Reworking a Minibinder Against a Winged Helix-Turn-Helix Domain, One Step at a Time

Our target is a winged helix-turn-helix domain-containing protein from Adlercreutzia.

Target sequence: MNVRTGNVRLAGKRVELTPKESRIMAVLASHPGEVYSKRDLIEEIWGEEYLDSSIAISVYIRRIRAKLEPDPSEPRYVQTVWHCGYRLADEEDEKRDSSGE

Starting binder, a minibinder: SNEERLRLIRRDRRMIRELRRLRKDHRVSIREVREEIRQVRASNASSEKSLYREAMLLYELSELQRERDQQLKFERRVVRRYRRRLRQ

Structure prediction before any mutation:
């Protein structure tokens, strides 16, 4: 999976993300495997003045998963870490999940 | 300064517009998650996978509901601040 400037390719098909969705993916993809809290994402994408807003990051994650995941109910790439936040699967996770593909 | 005041007024206006849009998106997502929970429960599946999926959806719903309440409180604070700055 490649993440680039507002457009993401999955299985050769171009997937269009909205600006906020693209920003979220860019943050997650900057350090695959690293867990980003909702607070981290709010600060990076909306800024400090929104930190107390409790913006529902999960709304955007659901939309991203609907566009990128083969089965959004069993996300393979954009993962929830319960009570901590979200992460993008890193290369080691992708190799384990793909089983020699 | 008056320039800084005007800049902050414009920022507050932008924030209010964004928060109102997010509130609409939030309501839609709560409805969607509730519907997905109904679907998982109706599937007659009792597998470990099905139970985990329901737990994940319930967790997400709880988070959305808490965030909805907090986001409304924050929006009210921004609106109050915006109105105060306009009156100066």
């Amino acid at each position: 999976m490649n993440v680039r400037t507002g457009n993401v390719r999955l299985a050769g098909k171009r997937v269009e993300l909205t600006p906020k969705e693209s920003r979220i993916m860019a943050v997650l993809a900057s350090h695959p495997g690293e867990v980003y809290s909702k607070r981290d994402l709010i600060e990076e994408i909306w800024g400090e003045e929104y930190l107390d807003s409790s913006i529902a990051i999960s709304v955007y994650i659901r939309r991203i998963r609907a566009k990128l995941e083969p089965d959004p109910s069993e996300p393979r790439y954009v993962q929830t870490v319960w009570h901590c936040g979200y992460r993008l699967a890193d290369e080691e996770d992708e190799k384990r999940d793909s089983s020699g593909e | 300064s008056n320039e800084e005041r005007l800049r902050l007024i414009r920022r507050d206006r932008r924030m209010i517009r964004e928060l109102r849009r997010l509130r609409k998106d939030h309501r839609v997502s709560i409805r969607e998650v509730r519907e997905e929970i109904r679907q998982v429960r109706a599937s007659n599946a009792s597998s470990e996978k099905s139970l985990y999926r329901e737990a994940m959806l319930l967790y997400e719903l709880s988070e959305l509901q808490r965030e909805r309440d907090q986001q409304l409180k924050f929006e009210r604070r921004v609106v109050r601040r915006y109105r105060r700055r306009l009156r100066q």

Every structure and every outcome here is computed, not measured in a laboratory, so any predicted effect on binding could be wrong.

Step 1 is E63D, in the binder's second helix, tried on the starting design. It is predicted to be harmless, with no clear gain or loss, so the starting design stays the reference. E63 forms a salt bridge with the target's K38, and D63 forms one too. The shorter side chain keeps its negative charge, which is probably why so little changes. Elsewhere, the binder's R11 picks up a salt bridge with the target's E49, but that brings no visible benefit.

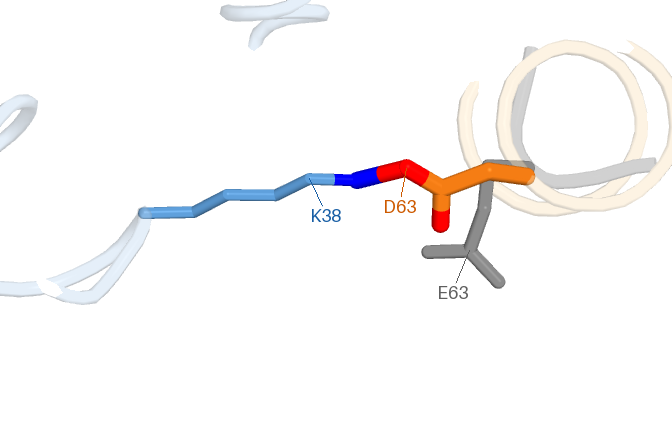
Close-up of E63D beside the target's K38, with the old side chain in gray, the new one in orange and the target residue in blue. Here and below, any dashes link polar atoms that lie close in one sampled model; the text counts only contacts that most of the models share.

Step 2 joins two changes, D25M + Y52R, the first in helix 1 and the second in helix 2. Together they are computed to be favorable, a plain improvement, and the pair becomes the new reference. D25 made a salt bridge with the target's R63. M25 gives that up and lies against V59, Y60 and R63 of the target instead. Y52 had only a marginal contact with the target's W82, and R52 has no steady contact at all. The broader contact at 25 may help, but the two changes arrived together, so neither can take the credit alone.

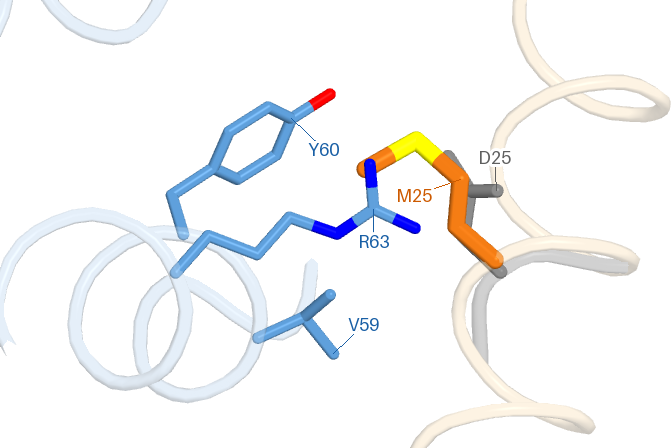
Close-up of D25M with the target's V59, Y60 and R63.

Step 3 is R21Q, in helix 1. It is predicted to be harmless, and the reference does not move. R21 hydrogen-bonds to the target's Y60, while Q21 holds no steady contact. Nearby, the binder's E18 trades its packing against the target's W46 and Y50 for a hydrogen bond to Y50. The lost bond at 21 seems to matter little, perhaps because these other contacts shift to compensate.

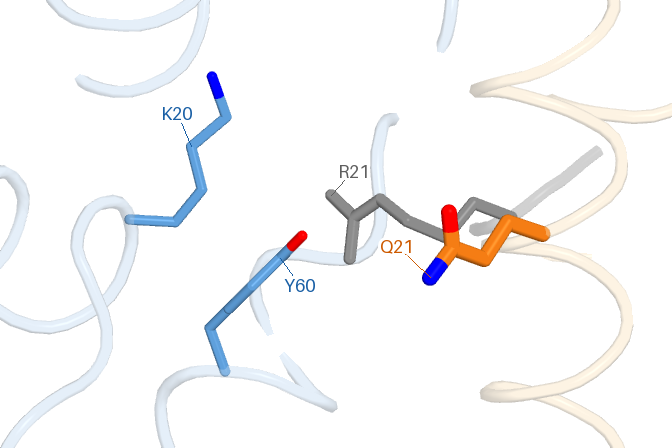
Close-up of R21Q with the target's K20 and Y60.

Step 4 is S29A, also in helix 1. The computed effect is neither favorable nor unfavorable, so we keep the reference. S29 rests against the target's V59, and A29 makes only slight contact with V59 and R62. Both side chains are small, so there was probably little to lose here.

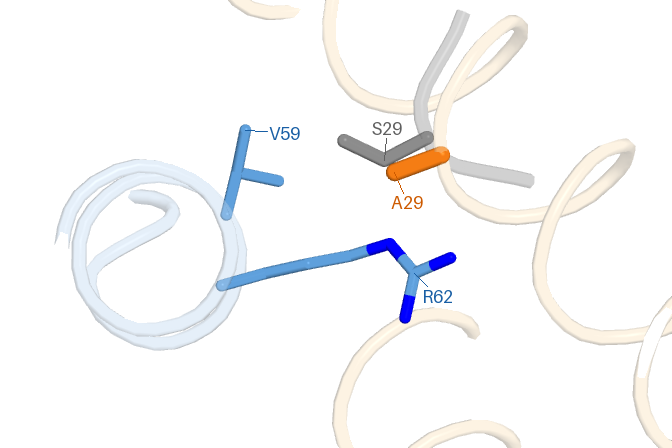
Close-up of S29A with the target's V59 and R62.

Step 5 returns to position 25 with M25E. This change, too, is predicted to be harmless, and M25 stays in the reference. M25 covers the target's V59, Y60 and R63. E25 replaces that with a hydrogen bond to Y60 and a salt bridge with R63. An acid suits the positive charge of R63, and that likely offsets the lost nonpolar contact. It also tempers step 2: if methionine and glutamate come out level here, we should be slow to credit methionine for the earlier gain.

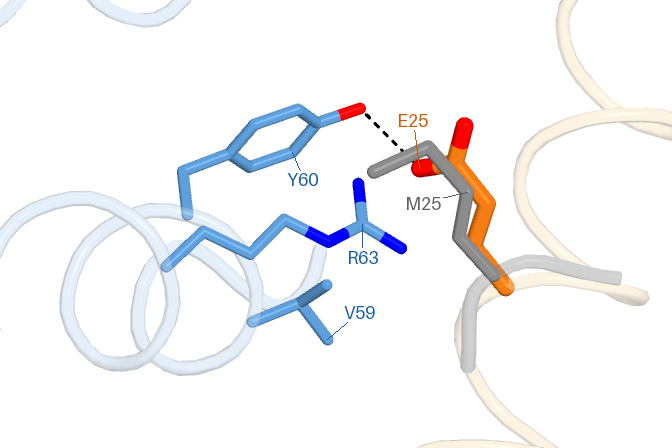
Close-up of M25E with the target's V59, Y60 and R63.

Step 6 is a pair in helix 2, R53I + L64F. Taken together, the changes make no clear difference in the prediction, and the reference stands. At 53, both the arginine and the isoleucine sit against the target's S73. At 64, the leucine only grazes A56, S58 and V59 of the target, whereas the phenylalanine packs against S58, V59 and R62. More contact at 64 does not become a better outcome, and since the changes are joined, one could be masking the other.

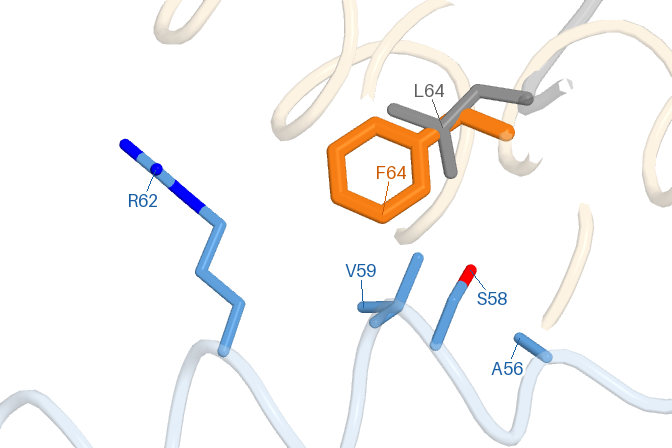
Close-up of L64F with the target's A56, S58, V59 and R62.

Step 7 is L19K, in helix 1. It is computed to be unfavorable, a plain loss, so L19 is kept. L19 packs against the target's Y50. K19 lets go of Y50 and hydrogen-bonds to S53 and to the backbone of S54. The likely reason is that a charged side chain is a poor replacement for a nonpolar one beside an aromatic ring, and the new hydrogen bonds do not make up for it.

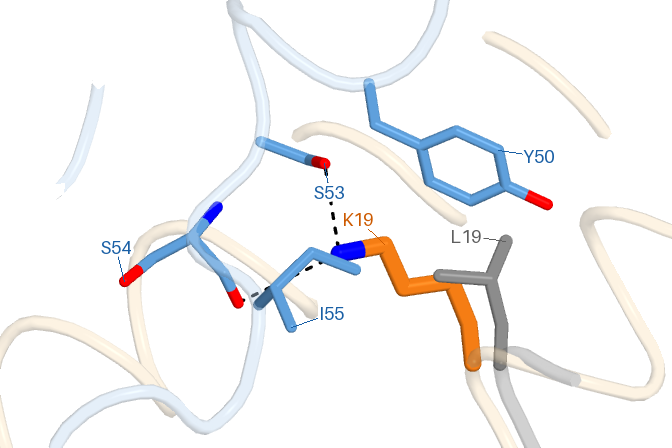
Close-up of L19K with the target's Y50, S53, S54 and I55.

Step 8 is E36K, at the far end of helix 1. It is predicted to be harmless, and the reference is unchanged. That is a surprise on paper: E36 has a salt bridge with the target's R62, and K36 places a second positive charge near it. The contacts do not explain why this costs nothing, though the binder's R53 and L64 do gain contacts elsewhere.

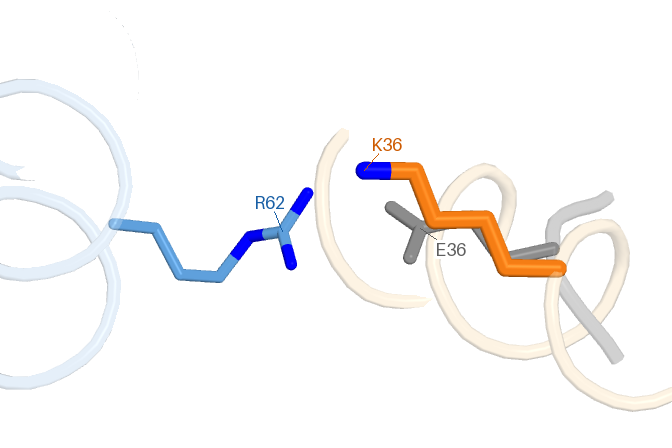
Close-up of E36K with the target's R62.

Step 9 joins E18W + M25W, both in helix 1. The pair is predicted to be harmful, a plain step down, and is not carried forward. E18 hydrogen-bonds to the target's W46 and also packs against W46 and Y50. W18 packs against W46, Y50 and I55 but loses the hydrogen bond. W25 keeps V59 and Y60 but drops R63. Around them, the binder's L19 and L22 lose contacts with the target's Y50 and I55. Large aromatic side chains may be crowding their neighbors, but this step cannot say which of the two is responsible.

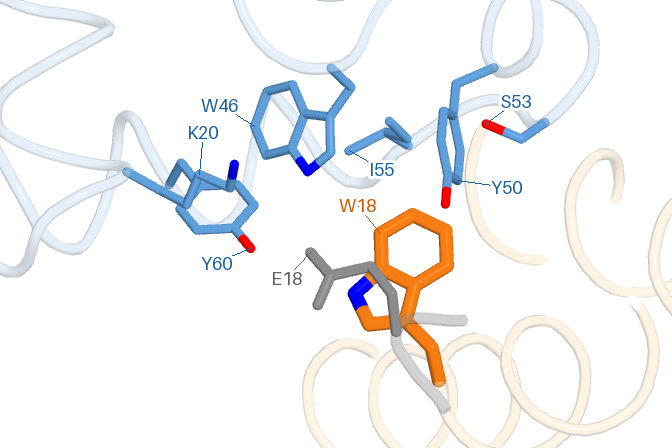
Close-up of E18W with the target's K20, W46, Y50, S53, I55 and Y60.

Step 10 tests one half of that pair, M25W alone. It is computed to be neither favorable nor unfavorable, and the reference holds. W25 packs against the same V59, Y60 and R63 that M25 does. Both side chains are large and largely nonpolar, which may be why they are interchangeable. Set beside step 9, this points toward E18W, or its combination with M25W, as the source of that loss.

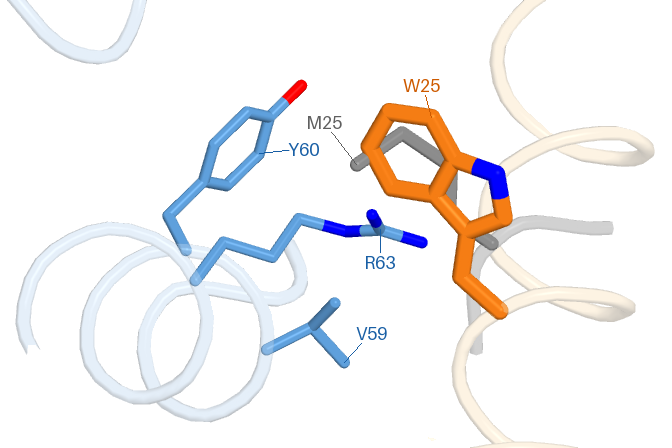
Close-up of M25W with the target's V59, Y60 and R63.

Step 11 is E18D + Y59R, one change in each helix. Together they are predicted to be harmful, again plainly, and the reference remains. D18 keeps the negative charge but, being shorter, loses W46 and holds only Y50, through packing and a hydrogen bond. R59 still packs against the target's W82, as Y59 does, but it is charged rather than aromatic. Either change could be the cause, and no step separates them.

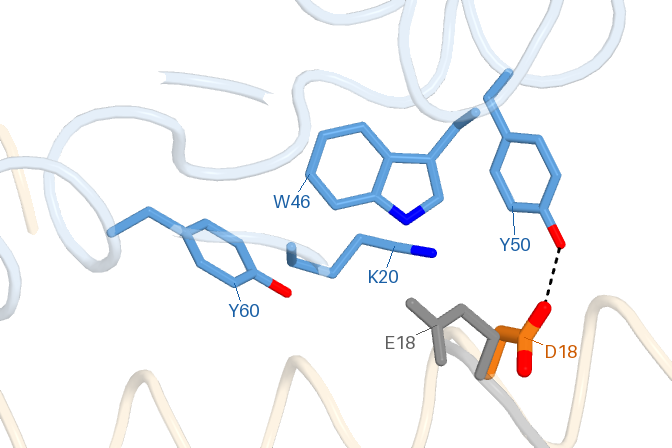
Close-up of E18D with the target's K20, W46, Y50 and Y60.

Step 12 goes back to position 19 with L19Y. This one is predicted to be harmless, so leucine stays in the reference. Y19 keeps the packing against the target's Y50 that L19 has, and adds packing and a hydrogen bond to S53. Compare K19, which lost Y50 and did worse. An uncharged side chain that can still lie against Y50 appears to be acceptable here.

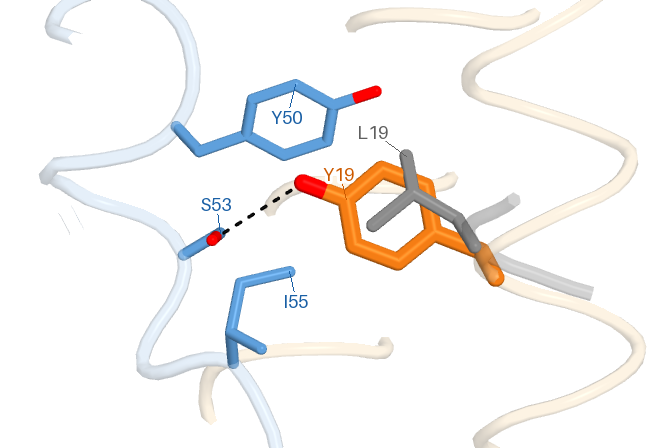
Close-up of L19Y with the target's Y50, S53 and I55.

Step 13 is V33Q, toward the end of helix 1. It is computed to be strongly unfavorable, a large loss, and V33 stays. V33 packs against the target's R62. With Q33 the prediction no longer settles on a dependable arrangement of the two proteins, so there are no new contacts to compare. Swapping a nonpolar side chain for a polar one may be the trouble, but one contact with R62 hardly accounts for so large an effect.

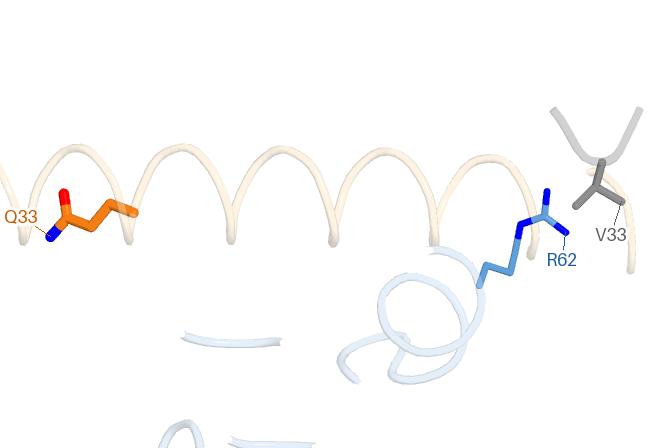
Close-up of V33Q with the target's R62, the variant laid onto the earlier design's pose.

Step 14 is L64Y, in helix 2. It is predicted to be harmful, a plain loss, and L64 is retained. L64 brushes A56, S58 and V59 of the target, while Y64 packs against S58 and R62. So the contact looks firmer and the outcome is worse. Perhaps the polar hydroxyl group is unwelcome near these residues, but the contacts alone do not show it.

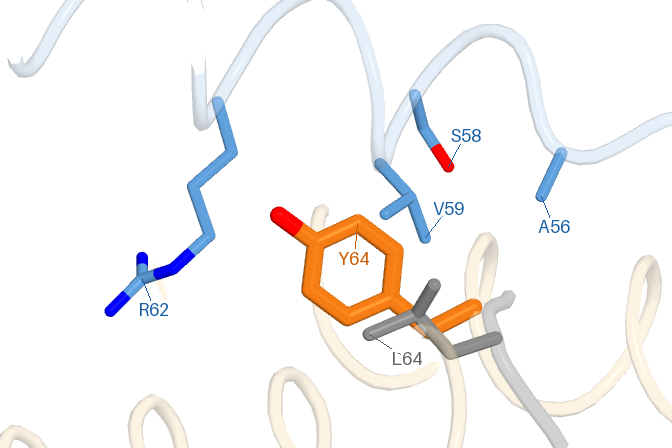
Close-up of L64Y with the target's A56, S58, V59 and R62.

Step 15 is H26L, in the middle of helix 1. It is computed to be favorable, a plain gain, and it becomes part of the new reference. H26 makes only faint contact with the target's A56 and V59, and L26 packs against both. Leucine is nonpolar, as are alanine and valine, so the match is likely better than with histidine. The binder's L64 also settles against S58 and V59.

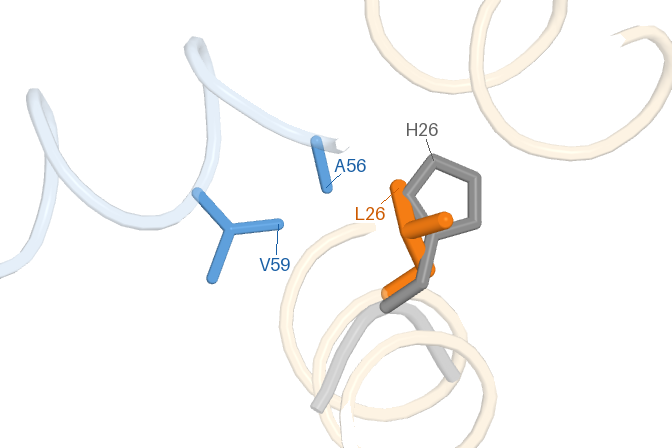
Close-up of H26L with the target's A56 and V59.

Step 16 is M56F, in helix 2. It is predicted to be helpful, another plain gain, and it too is carried forward. M56 has only a loose contact with the target's W82. F56 packs against S73 and P75 instead. Nearby, the binder's R53 gains a salt bridge with D71 and a hydrogen bond to S73. The larger aromatic side chain probably finds a better nonpolar partner in the proline.

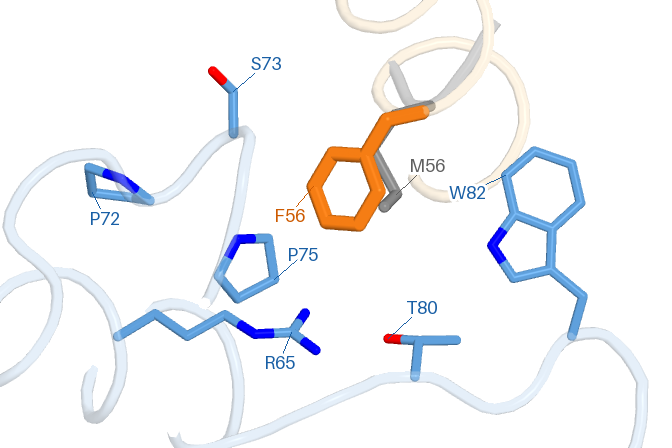
Close-up of M56F with the target's R65, P72, S73, P75, T80 and W82.

That makes the step 16 design the overall best. It carries D25M, Y52R, H26L and M56F, and is predicted to be far better than the start.

Final binder: SNEERLRLIRRDRRMIRELRRLRKMLRVSIREVREEIRQVRASNASSEKSLRREAFLLYELSELQRERDQQLKFERRVVRRYRRRLRQ

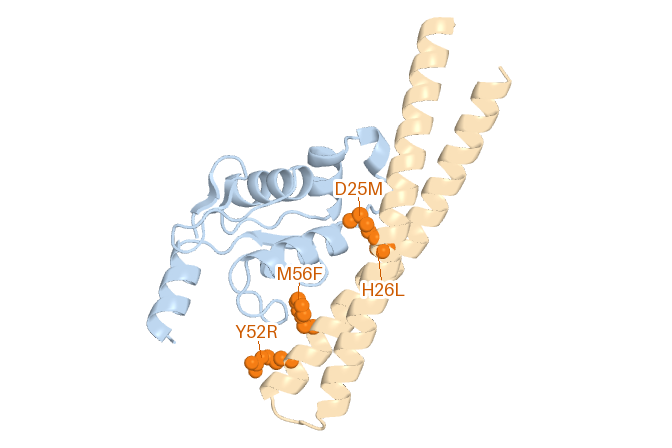
The whole final complex, with the target in pale blue, the binder in pale orange, and the side chains that differ from the start as orange spheres.

So what does this target want, as far as the predictions go? Along helix 1, they favor nonpolar side chains facing the target's A56, V59 and R62. Leucine at 26 beats histidine, and valine at 33 should be left alone, since glutamine there brings the largest loss. At 19, leucine or tyrosine will do, but lysine should be avoided. Position 25 is forgiving: methionine, tryptophan and glutamate come out level, and the gain from D25M was never separated from Y52R.

Along helix 2, phenylalanine at 56 is favored over methionine, facing S73 and P75. At 64, keep leucine and avoid tyrosine; phenylalanine was tried only alongside R53I. Keep E18 and Y59 as well, with some doubt, because their replacements were tested only in pairs.

The target also offers positive charges, at K38, R62 and R63, and the final binder meets K38 and R62 with acids: E63 and E67 at K38, and E32, E36 and E60 at R62. Acids are a sensible match, but not every one is essential, since E63D and E36K were both harmless. The broader lesson is to judge a change by how its chemistry suits its neighbors, because added contacts alone did not reliably predict a better design.